# Editing a nanobody against a Leptolyngbyaceae RRM domain-containing protein

The surface covered by this nanobody had two characters: a largely hydrophobic patch of strands and loops, and beside it a helix lined with arginines. It belonged to an RRM domain-containing protein from Leptolyngbyaceae, and the sequence used may be just one domain of that protein.

Target sequence: MNSYPLSSLKVPSGSTPIVLQKLVKRCHVALPDTLEPVSAIVFEQQFYAYVRFFPTSEAAQRGATRMVERGNRVVLTRIPKGLVLWVWVPDALLIPSSAKSTKKSD

Starting nanobody: QVQLQESGGGLVQAGGSLRLSCAASGSTISSFERGWYRQAPGKQRELLASINIFGRTNYADSVKDRFTISRDNAKNTVYLQINSLKPEDTAVYYCNSLILRAGEPGEDYWGQGTQVTVSS

The two are predicted to dock like this:
Amino acid sequence: MNSYPLSSLKVPSGSTPIVLQKLVKRCHVALPDTLEPVSAIVFEQQFYAYVRFFPTSEAAQRGATRMVERGNRVVLTRIPKGLVLWVWVPDALLIPSSAKSTKKSD
Amino acid sequence: QVQLQESGGGLVQAGGSLRLSCAASGSTISSFERGWYRQAPGKQRELLASINIFGRTNYADSVKDRFTISRDNAKNTVYLQINSLKPEDTAVYYCNSLILRAGEPGEDYWGQGTQVTVSS
């Protein structure tokens, strides 16, 4: 089993870190290749953009594994209904809250 | 229900270039990532390049200085520019689309492939 050098977190080899979504900052970001604001989170001081929701951990981990195999860096967040998959977007720029209309719920 | 069609392959001399195209049709709205793979006879299929919906690209080390993936979202088409071709690049080139639908673990869709043959 591989472990990443995160001092307070142990992640089994071949699995994606799962964190509670309520414990991470939500935001919106601009990306060079998109015209619309993208929903994102901040995890370990990095932006991760929304990919999709999964109802089960098994499906989420399979989806995450598929993305990692293609060179993406990903994280999963836990919400009451399941898991959300987010992908690392190092070129993202934070959009100030006053400039967004859909940053929060609905 | 995504259909992928590659084009642009053919016979080319070593040192030459080709631009491969992959047009997608059908239900493509859930495509997260498009990629290019190749397979030579008797060898494993290898990932060459990919581009995700956010525009981030990844390349295999063996080709990163010679190959460039790009896309035209209006035409739902991805391209692979392959430069400085060598006889070892001879293979069938496949495009791929990773479709992530809500609630599902993800599905690969593949084209039928286009032959690239590099002569010395």

Residues are numbered sequentially along each chain, not by an antibody scheme. Nothing was measured in a lab: the structures were modelled, and every effect was judged from the predicted interface. At each step a script edited the best design so far, called the reference.

## Step 1: Arg101Tyr and Glu104Gly

In the binder's CDR3, Arg101 grazed the target's Arg52 and Glu104 grazed its Phe54. With Arg101Tyr and Glu104Gly, predicted affinity stayed about where it was, and the starting design remained the reference.

Tyr101 brushed both target residues, while Gly104 made no lasting contact. Neither charge seemed essential at this fringe of the interface.

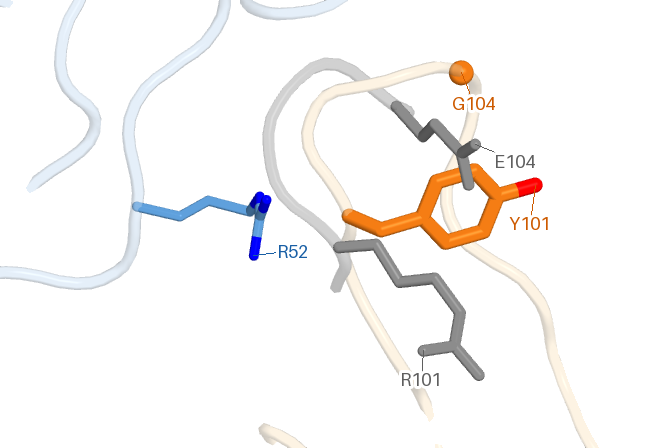
Arg101Tyr and Glu104Gly near the target's Arg52, with old side chains in gray, new ones in orange and target residues in blue. These views use one predicted model apiece and draw its polar contacts as dashes; a bond that most other predictions lack is treated as absent in the text.

## Step 2: Ala102Trp

Ala102, also in CDR3, lightly touched the target's Arg52 and Phe53. The Ala102Trp variant roughly kept the reference's modelled binding strength and was not adopted.

The tryptophan lay against Phe53, but the binder's Glu33 lost its salt bridge to target Arg70. The gain and loss may have cancelled, or both may have mattered little.

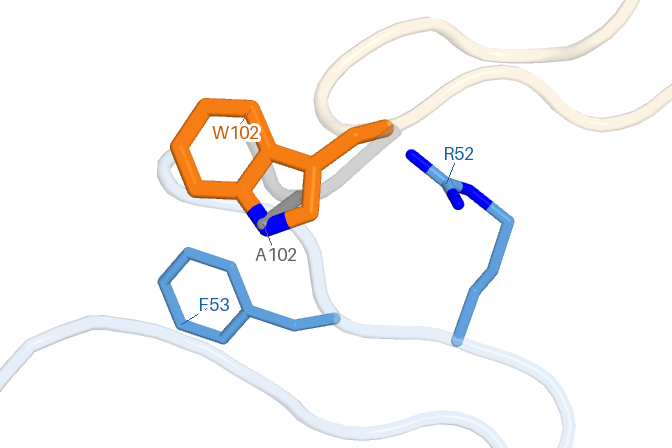
Ala102Trp beside the target's Arg52 and Phe53.

## Step 3: Gly55Lys and Arg56Lys

In CDR2, Gly55 skimmed the target's Asp33, and Arg56 rested on its Trp88 and Pro90. Together, Gly55Lys and Arg56Lys seemed to hurt predicted binding, and they were dropped.

Lys55 pressed against Asp33 without forming a salt bridge, and Lys56 kept Pro90 but lost Trp88. Glycine allows backbone angles that other residues resist, so Lys55 may have strained the loop, though the edits were not separated.

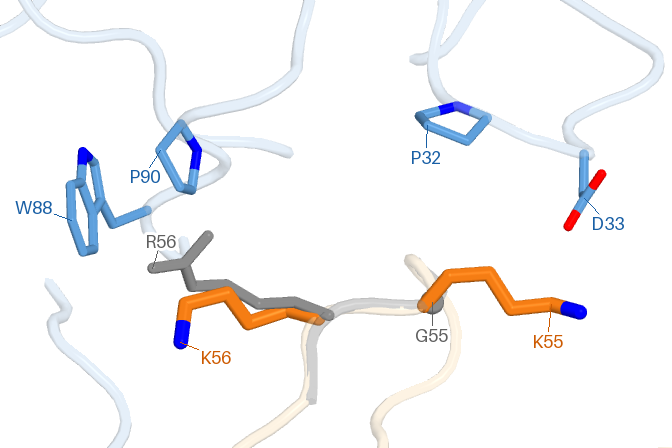
Arg56Lys and Gly55Lys with the target's Pro32, Asp33, Trp88 and Pro90, the old binder laid onto the new pose.

## Step 4: Phe54Ile and Pro105Tyr

The binder's Phe54, in CDR2, nestled among the target's Leu31, Val38, Ala49, Val87 and Val89, while Pro105 in CDR3 leaned on target Arg62. Swapping in Phe54Ile and Pro105Tyr left a much weaker predicted binder, which was discarded.

The variant could not be placed reliably on the target. A smaller, branched isoleucine probably filled the hydrophobic pocket less well than the ring had, but losing proline's rigidity could also have contributed.

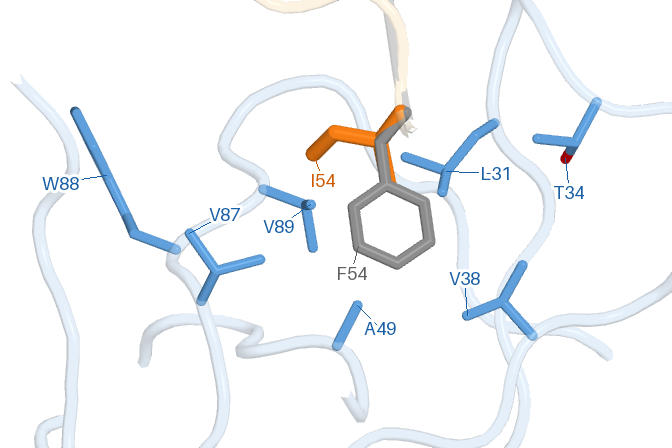
Phe54Ile laid onto the earlier pose, among the target's Leu31, Thr34, Val38, Ala49, Val87, Trp88 and Val89.

## Step 5: Leu100Pro, Arg101Lys and Glu104Asp

The binder's Leu100 lay against target Arg52 and Met67, while Arg101 and Glu104 only grazed the surface. Between the reference and the variant with Leu100Pro, Arg101Lys and Glu104Asp, neither was the better predicted binder, so the reference stood.

Pro100 kept only Arg52, to which Lys101 added a backbone hydrogen bond. Elsewhere, the binder's Phe32 left Val87, and its Glu33 salt bridge and Leu98 contact with Arg70 disappeared. The contacts do not explain why this cost so little.

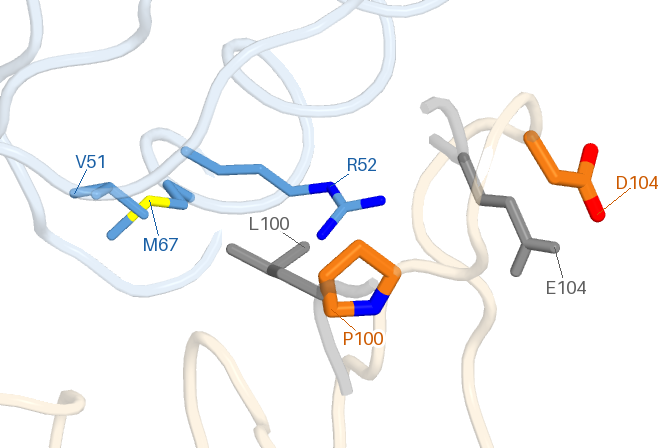
Leu100Pro and Glu104Asp with the target's Val51, Arg52 and Met67.

## Step 6: Gly103Ser

Gly103 in CDR3 made only a glancing contact with the target's Pro55. Compared with the reference, the binder carrying Gly103Ser showed a gain in predicted affinity and became the new reference.

The serine had no consistent target contact itself. However, the binder's Pro105 now met target Phe54 and Ala59, while Leu100 left Arg52. Replacing a flexible glycine may have settled the loop into a better-fitting shape.

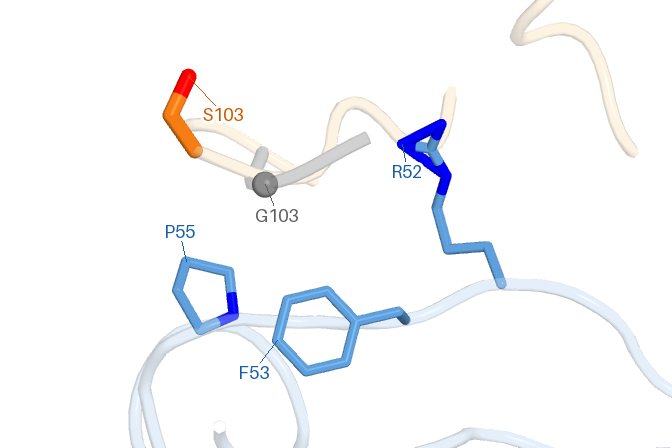
Gly103Ser near the target's Arg52, Phe53 and Pro55.

## Step 7: Arg101Tyr

The binder's Arg101 now brushed the target's Arg52 and Phe54. With Arg101Tyr alone, predicted affinity fell, and the edit was not kept.

The tyrosine made the same faint contacts, and Leu100 regained Arg52. Nothing there clearly explains the drop. Since this edit had been tolerated in step 1, its effect probably depended on the surrounding residues.

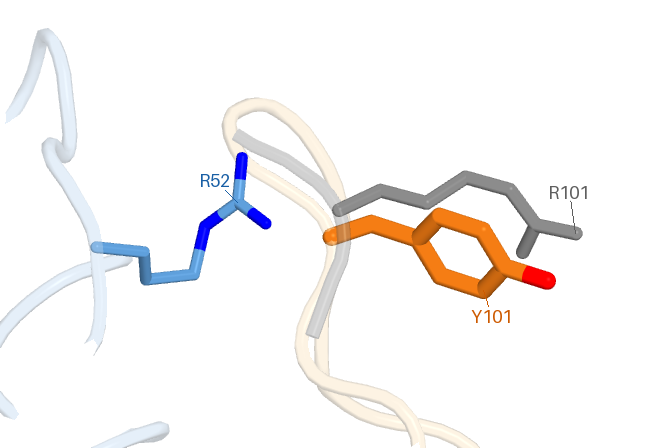
Arg101Tyr beside the target's Arg52.

## Step 8: Arg56Ile and Leu98Phe

The binder's Arg56 sat on target Trp88 and Pro90, and Leu98 in CDR3 lay against the helix residues Arg66 and Arg70. The variant with Arg56Ile and Leu98Phe about matched the reference's computed strength and did not replace it.

Ile56 met Val89 and Pro90, Phe98 covered the same arginines, and the binder's framework Tyr37 gained a hydrogen bond to Arg70. Position 56 apparently did not need a charge on this nonpolar patch.

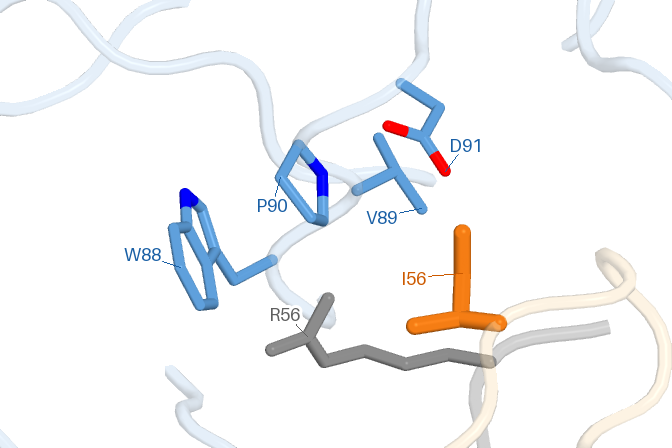
Arg56Ile with the target's Trp88, Val89, Pro90 and Asp91.

## Step 9: Leu98Phe

Here only the binder's Leu98 changed, at its seat on target Arg66 and Arg70. Leu98Phe seemed not to matter for predicted binding, so the reference was unchanged.

The ring kept both contacts, but the binder's Glu33 stopped packing against Arg70, and Glu33 and Asn52 lost their hydrogen bonds to target Asn72. Arginine's long side chain offers a surface that can suit either leucine or phenylalanine.

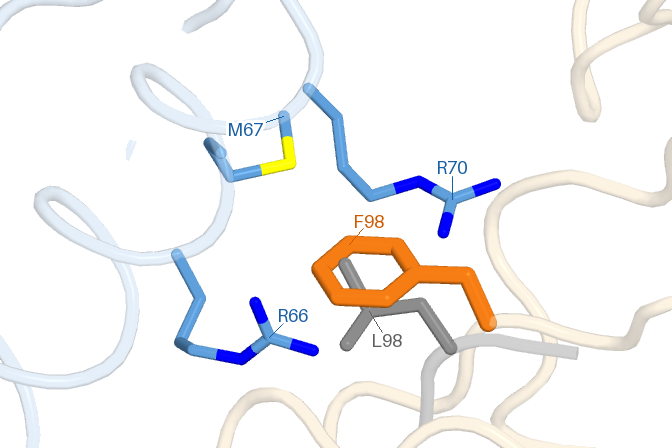
Leu98Phe with the target's Arg66, Met67 and Arg70.

## Step 10: Arg34Met, Arg56Ile and Arg101Tyr

Arg34 in CDR1 grazed the target's Arg70, Arg56 rested on Trp88 and Pro90, and Arg101 brushed Arg52 and Phe54. Once Arg34Met, Arg56Ile and Arg101Tyr were swapped in, the design was a stronger predicted binder, and all three were carried forward.

The pose shifted. Met34 made a backbone hydrogen bond to Arg70, Ile56 lay on Pro90, and Tyr101 settled against Arg52. The binder's Leu47 reached Arg70, its Phe54 reached Tyr50, and Ile99 made a backbone hydrogen bond to Arg66, while Phe32 left Val51, Met67 and Val87. Removing positive charge near the target's arginines plausibly eased repulsion, but no single edit can take the credit.

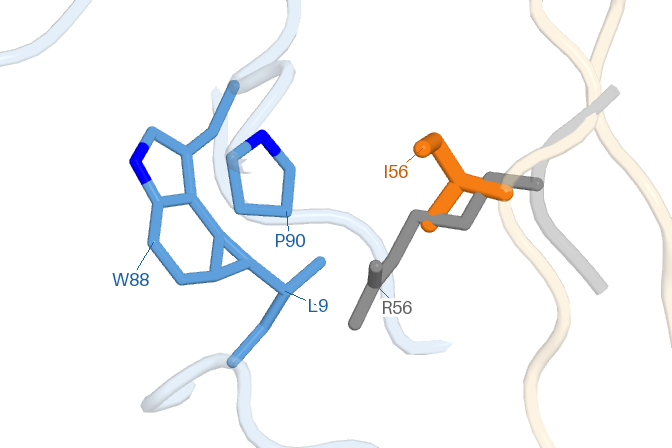
Arg56Ile with the target's Leu9, Trp88 and Pro90.

## Step 11: Asn96Phe and Asp108Arg

At the base of CDR3, Asn96 hydrogen-bonded to the target's Arg70 and Asp108 formed a salt bridge with its Arg66. Of the reference and the variant with Asn96Phe and Asp108Arg, the reference was by far the better predicted binder, and it stayed.

No trustworthy pose emerged. Phenylalanine's side chain cannot replace the hydrogen bond, and Arg108 would bring positive charge toward an already positive helix. Either could have been damaging.

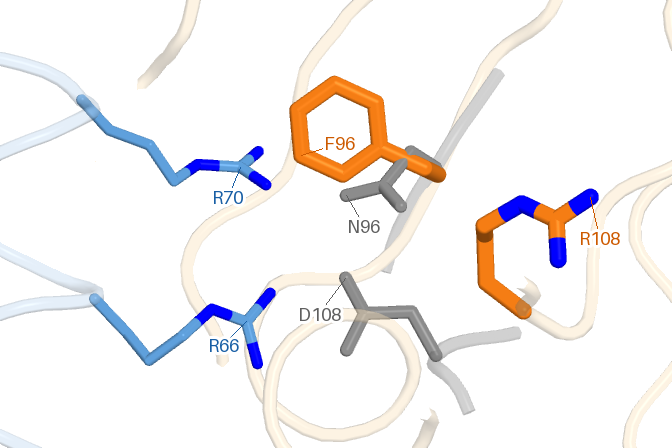
Asp108Arg and Asn96Phe laid onto the earlier pose, with the target's Arg66 and Arg70.

## Step 12: Ala102Asp and Asp108Val

The binder's Ala102 now skimmed target Arg66, the salt-bridge partner of Asp108. Against the reference, the binder carrying Ala102Asp and Asp108Val showed a loss of predicted affinity and was set aside.

In a shifted pose, Asp102 only brushed the target from Arg52 to Pro55, and Val108 grazed Arg66 and Arg70. Leu100 gained a backbone hydrogen bond to Arg52, but those from Met34 and Ile99 went, as did Glu33's salt bridge. Losing the acid at 108 is a likely cause, and an acid at 102 did not make up for it.

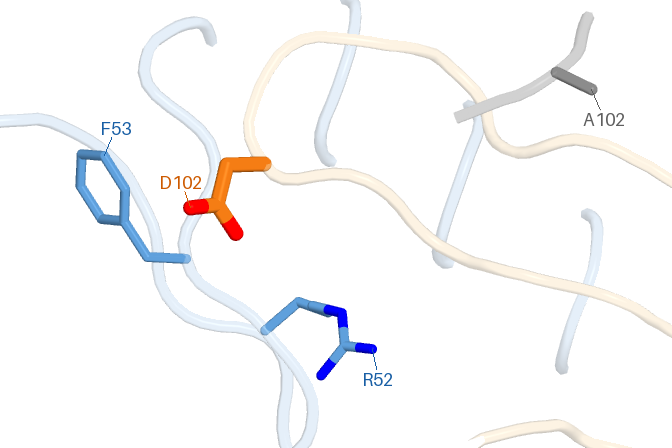
Ala102Asp near the target's Arg52 and Phe53, the old binder laid onto the new pose.

## Step 13: Gly55Leu, Asn96Asp and Leu100Asn

The binder's Gly55 grazed target Asp33, Asn96 bonded to Arg70, and Leu100 lay against Arg52, Gly63 and Met67. With Gly55Leu, Asn96Asp and Leu100Asn, predicted affinity fell sharply, and the edits were rejected.

The pose moved. Leu55 met Asp33, Asp96 formed a salt bridge with Arg70, Asn100 made a backbone hydrogen bond to Arg66, and Asn58 reached target Leu6. Meanwhile, Ile56 left Pro90, and the Met34 and Ile99 backbone bonds vanished. The new salt bridge presumably could not offset the lost nonpolar packing or possible strain at 55.

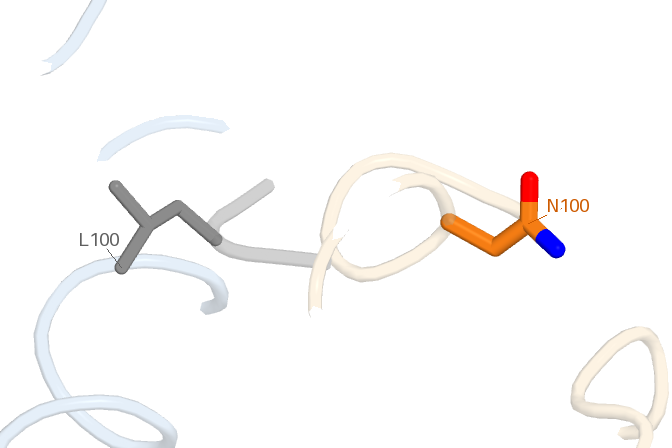
Leu100Asn, with the old binder laid onto the new pose and no target residue close enough to draw.

## Step 14: Thr57Gln and Glu104Trp

Thr57 in CDR2 had no regular target contact, and Glu104 just reached target Arg66. The variant with Thr57Gln and Glu104Trp held roughly the reference's predicted strength and was not taken up.

Gln57 stayed clear of the target, and even the bulky Trp104 only skimmed Arg66. Both positions seemed too peripheral to matter much.

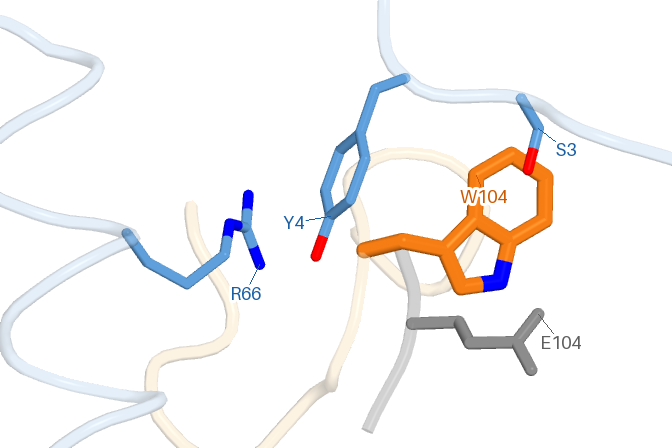
Glu104Trp with the target's Ser3, Tyr4 and Arg66.

## Step 15: Leu98Phe and Gly106Ala

The binder's Leu98 still rested on target Arg66 and Arg70, while Gly106 in CDR3 had no stable contact. Leu98Phe with Gly106Ala seemed to help predicted binding, and the variant became the reference.

Phe98 kept both arginines and Ala106 brushed Arg66. As the pose shifted, the binder's Glu33 traded Arg70 and Asn72 for Met67, Ser50 met Arg70, and Leu100 made a backbone hydrogen bond to Arg52. Alanine may have stiffened the loop. Leu98Phe alone had been neutral, but on an earlier reference, so the credit belongs to the pair.

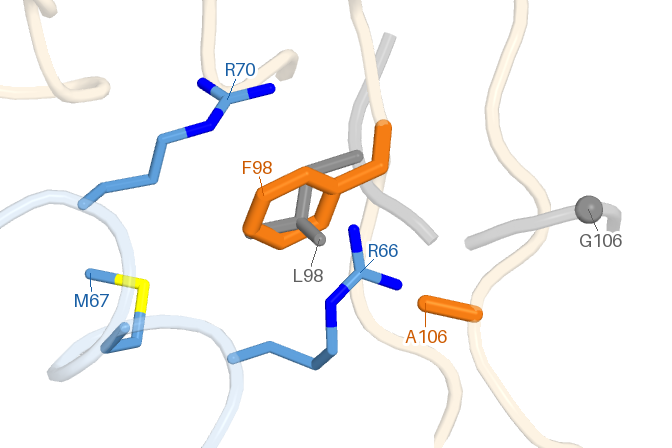
Leu98Phe and Gly106Ala with the target's Arg66, Met67 and Arg70.

## Step 16: Asn52Leu and Tyr101Arg

Asn52 in CDR2 hydrogen-bonded to the target's Asn72, and Tyr101 lightly touched its Arg52 and Phe54. Introducing Asn52Leu and Tyr101Arg produced a far weaker predicted binder, which was not kept.

Arg101 made the same light contacts as the tyrosine, while Leu52 lay against Met67 and Val87. Glu33 swung from Met67 back to Arg70, which lost its contacts with Met34 and Ser50. Leucine may have disturbed the fit, since losing the Asn72 bond had been tolerated in step 9, though the restored arginine could share the blame.

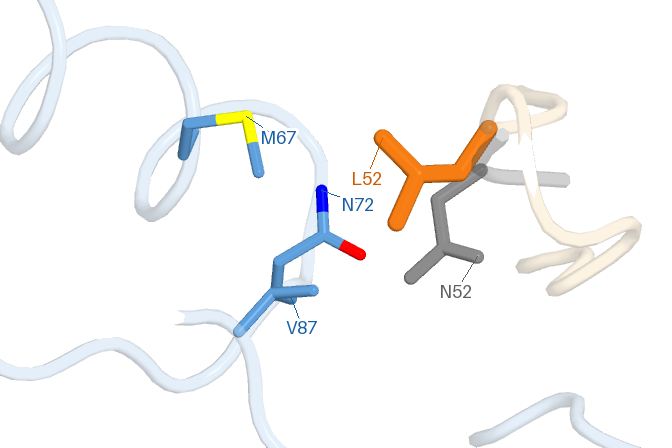
Asn52Leu with the target's Met67, Asn72 and Val87.

## Step 17: Glu33Ser and Asn96Tyr

Glu33 in CDR1 lay against the target's Met67, and Asn96 bonded to its Arg70. Between the reference and the variant with Glu33Ser and Asn96Tyr, the reference was much the better predicted binder and was retained.

Ser33 hardly reached Met67, which Phe98 now contacted. Tyr96 both hydrogen-bonded to and pressed against Arg70, yet backbone bonds from Met34 to Arg70 and Ser103 to Arg62 were lost. The larger ring may have crowded the site, and serine also removed a negative charge near the helix.

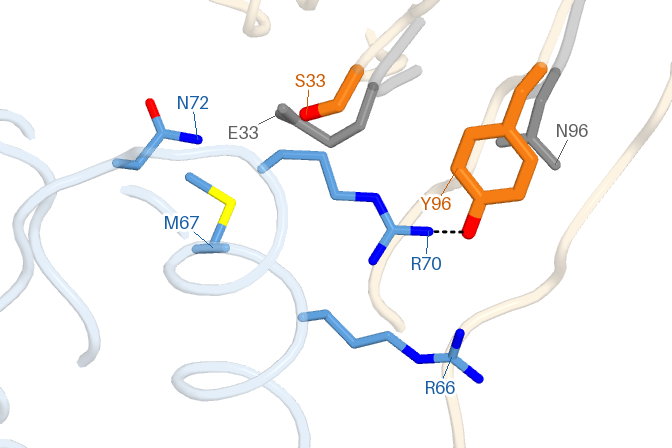
Asn96Tyr and Glu33Ser with the target's Arg66, Met67, Arg70 and Asn72.

## The resulting design

The best design came from step 15 and carried Arg34Met, Arg56Ile, Leu98Phe, Arg101Tyr, Gly103Ser and Gly106Ala. It was predicted to bind far better than the starting nanobody, with a confidently modelled interface.

Final sequence: QVQLQESGGGLVQAGGSLRLSCAASGSTISSFEMGWYRQAPGKQRELLASINIFGITNYADSVKDRFTISRDNAKNTVYLQINSLKPEDTAVYYCNSFILYASEPAEDYWGQGTQVTVSS

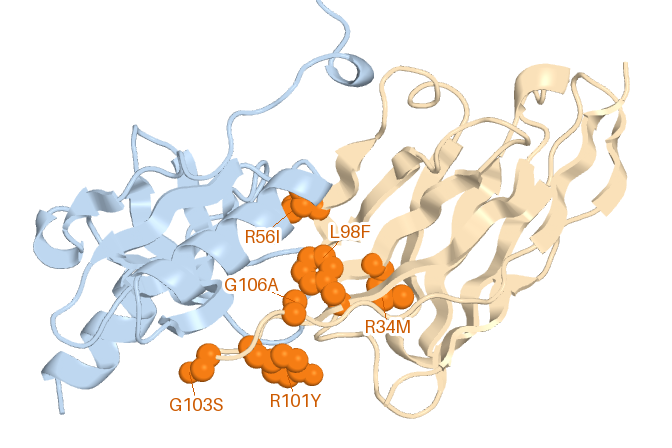
The final complex, with the target in pale blue, the binder in pale orange and side chains that differ from the start as orange spheres.

## What this target wants from a binder

On the hydrophobic patch, the predictions favored an aromatic ring at binder position 54, among target Leu31, Val38, Ala49, Tyr50, Val87 and Val89. They kept glycine at 55 and a small polar asparagine at 52, and accepted isoleucine at 56 against Val89 and Pro90.

Along the helix, they favored surrounding target Arg70 with the binder's Met34, Tyr37, Leu47, Ser50, Asn96 and Phe98, and pairing Arg66 with an acid at 108. Target Met67 was covered by Glu33 and the nonpolar Leu100. In CDR3, serine at 103 and, alongside Phe98, alanine at 106 were preferred to glycine. Position 104 was permissive, and the choice at 101 depended on context.

The predictions argued against adding positive charge toward the helix, removing the acid at 108, shrinking the ring at 54, or replacing Asn52, Gly55 or Asn96. Each of those changes came with other edits, so these warnings are inferences. A new salt bridge or an extra patch of contact was not in itself enough to raise predicted affinity.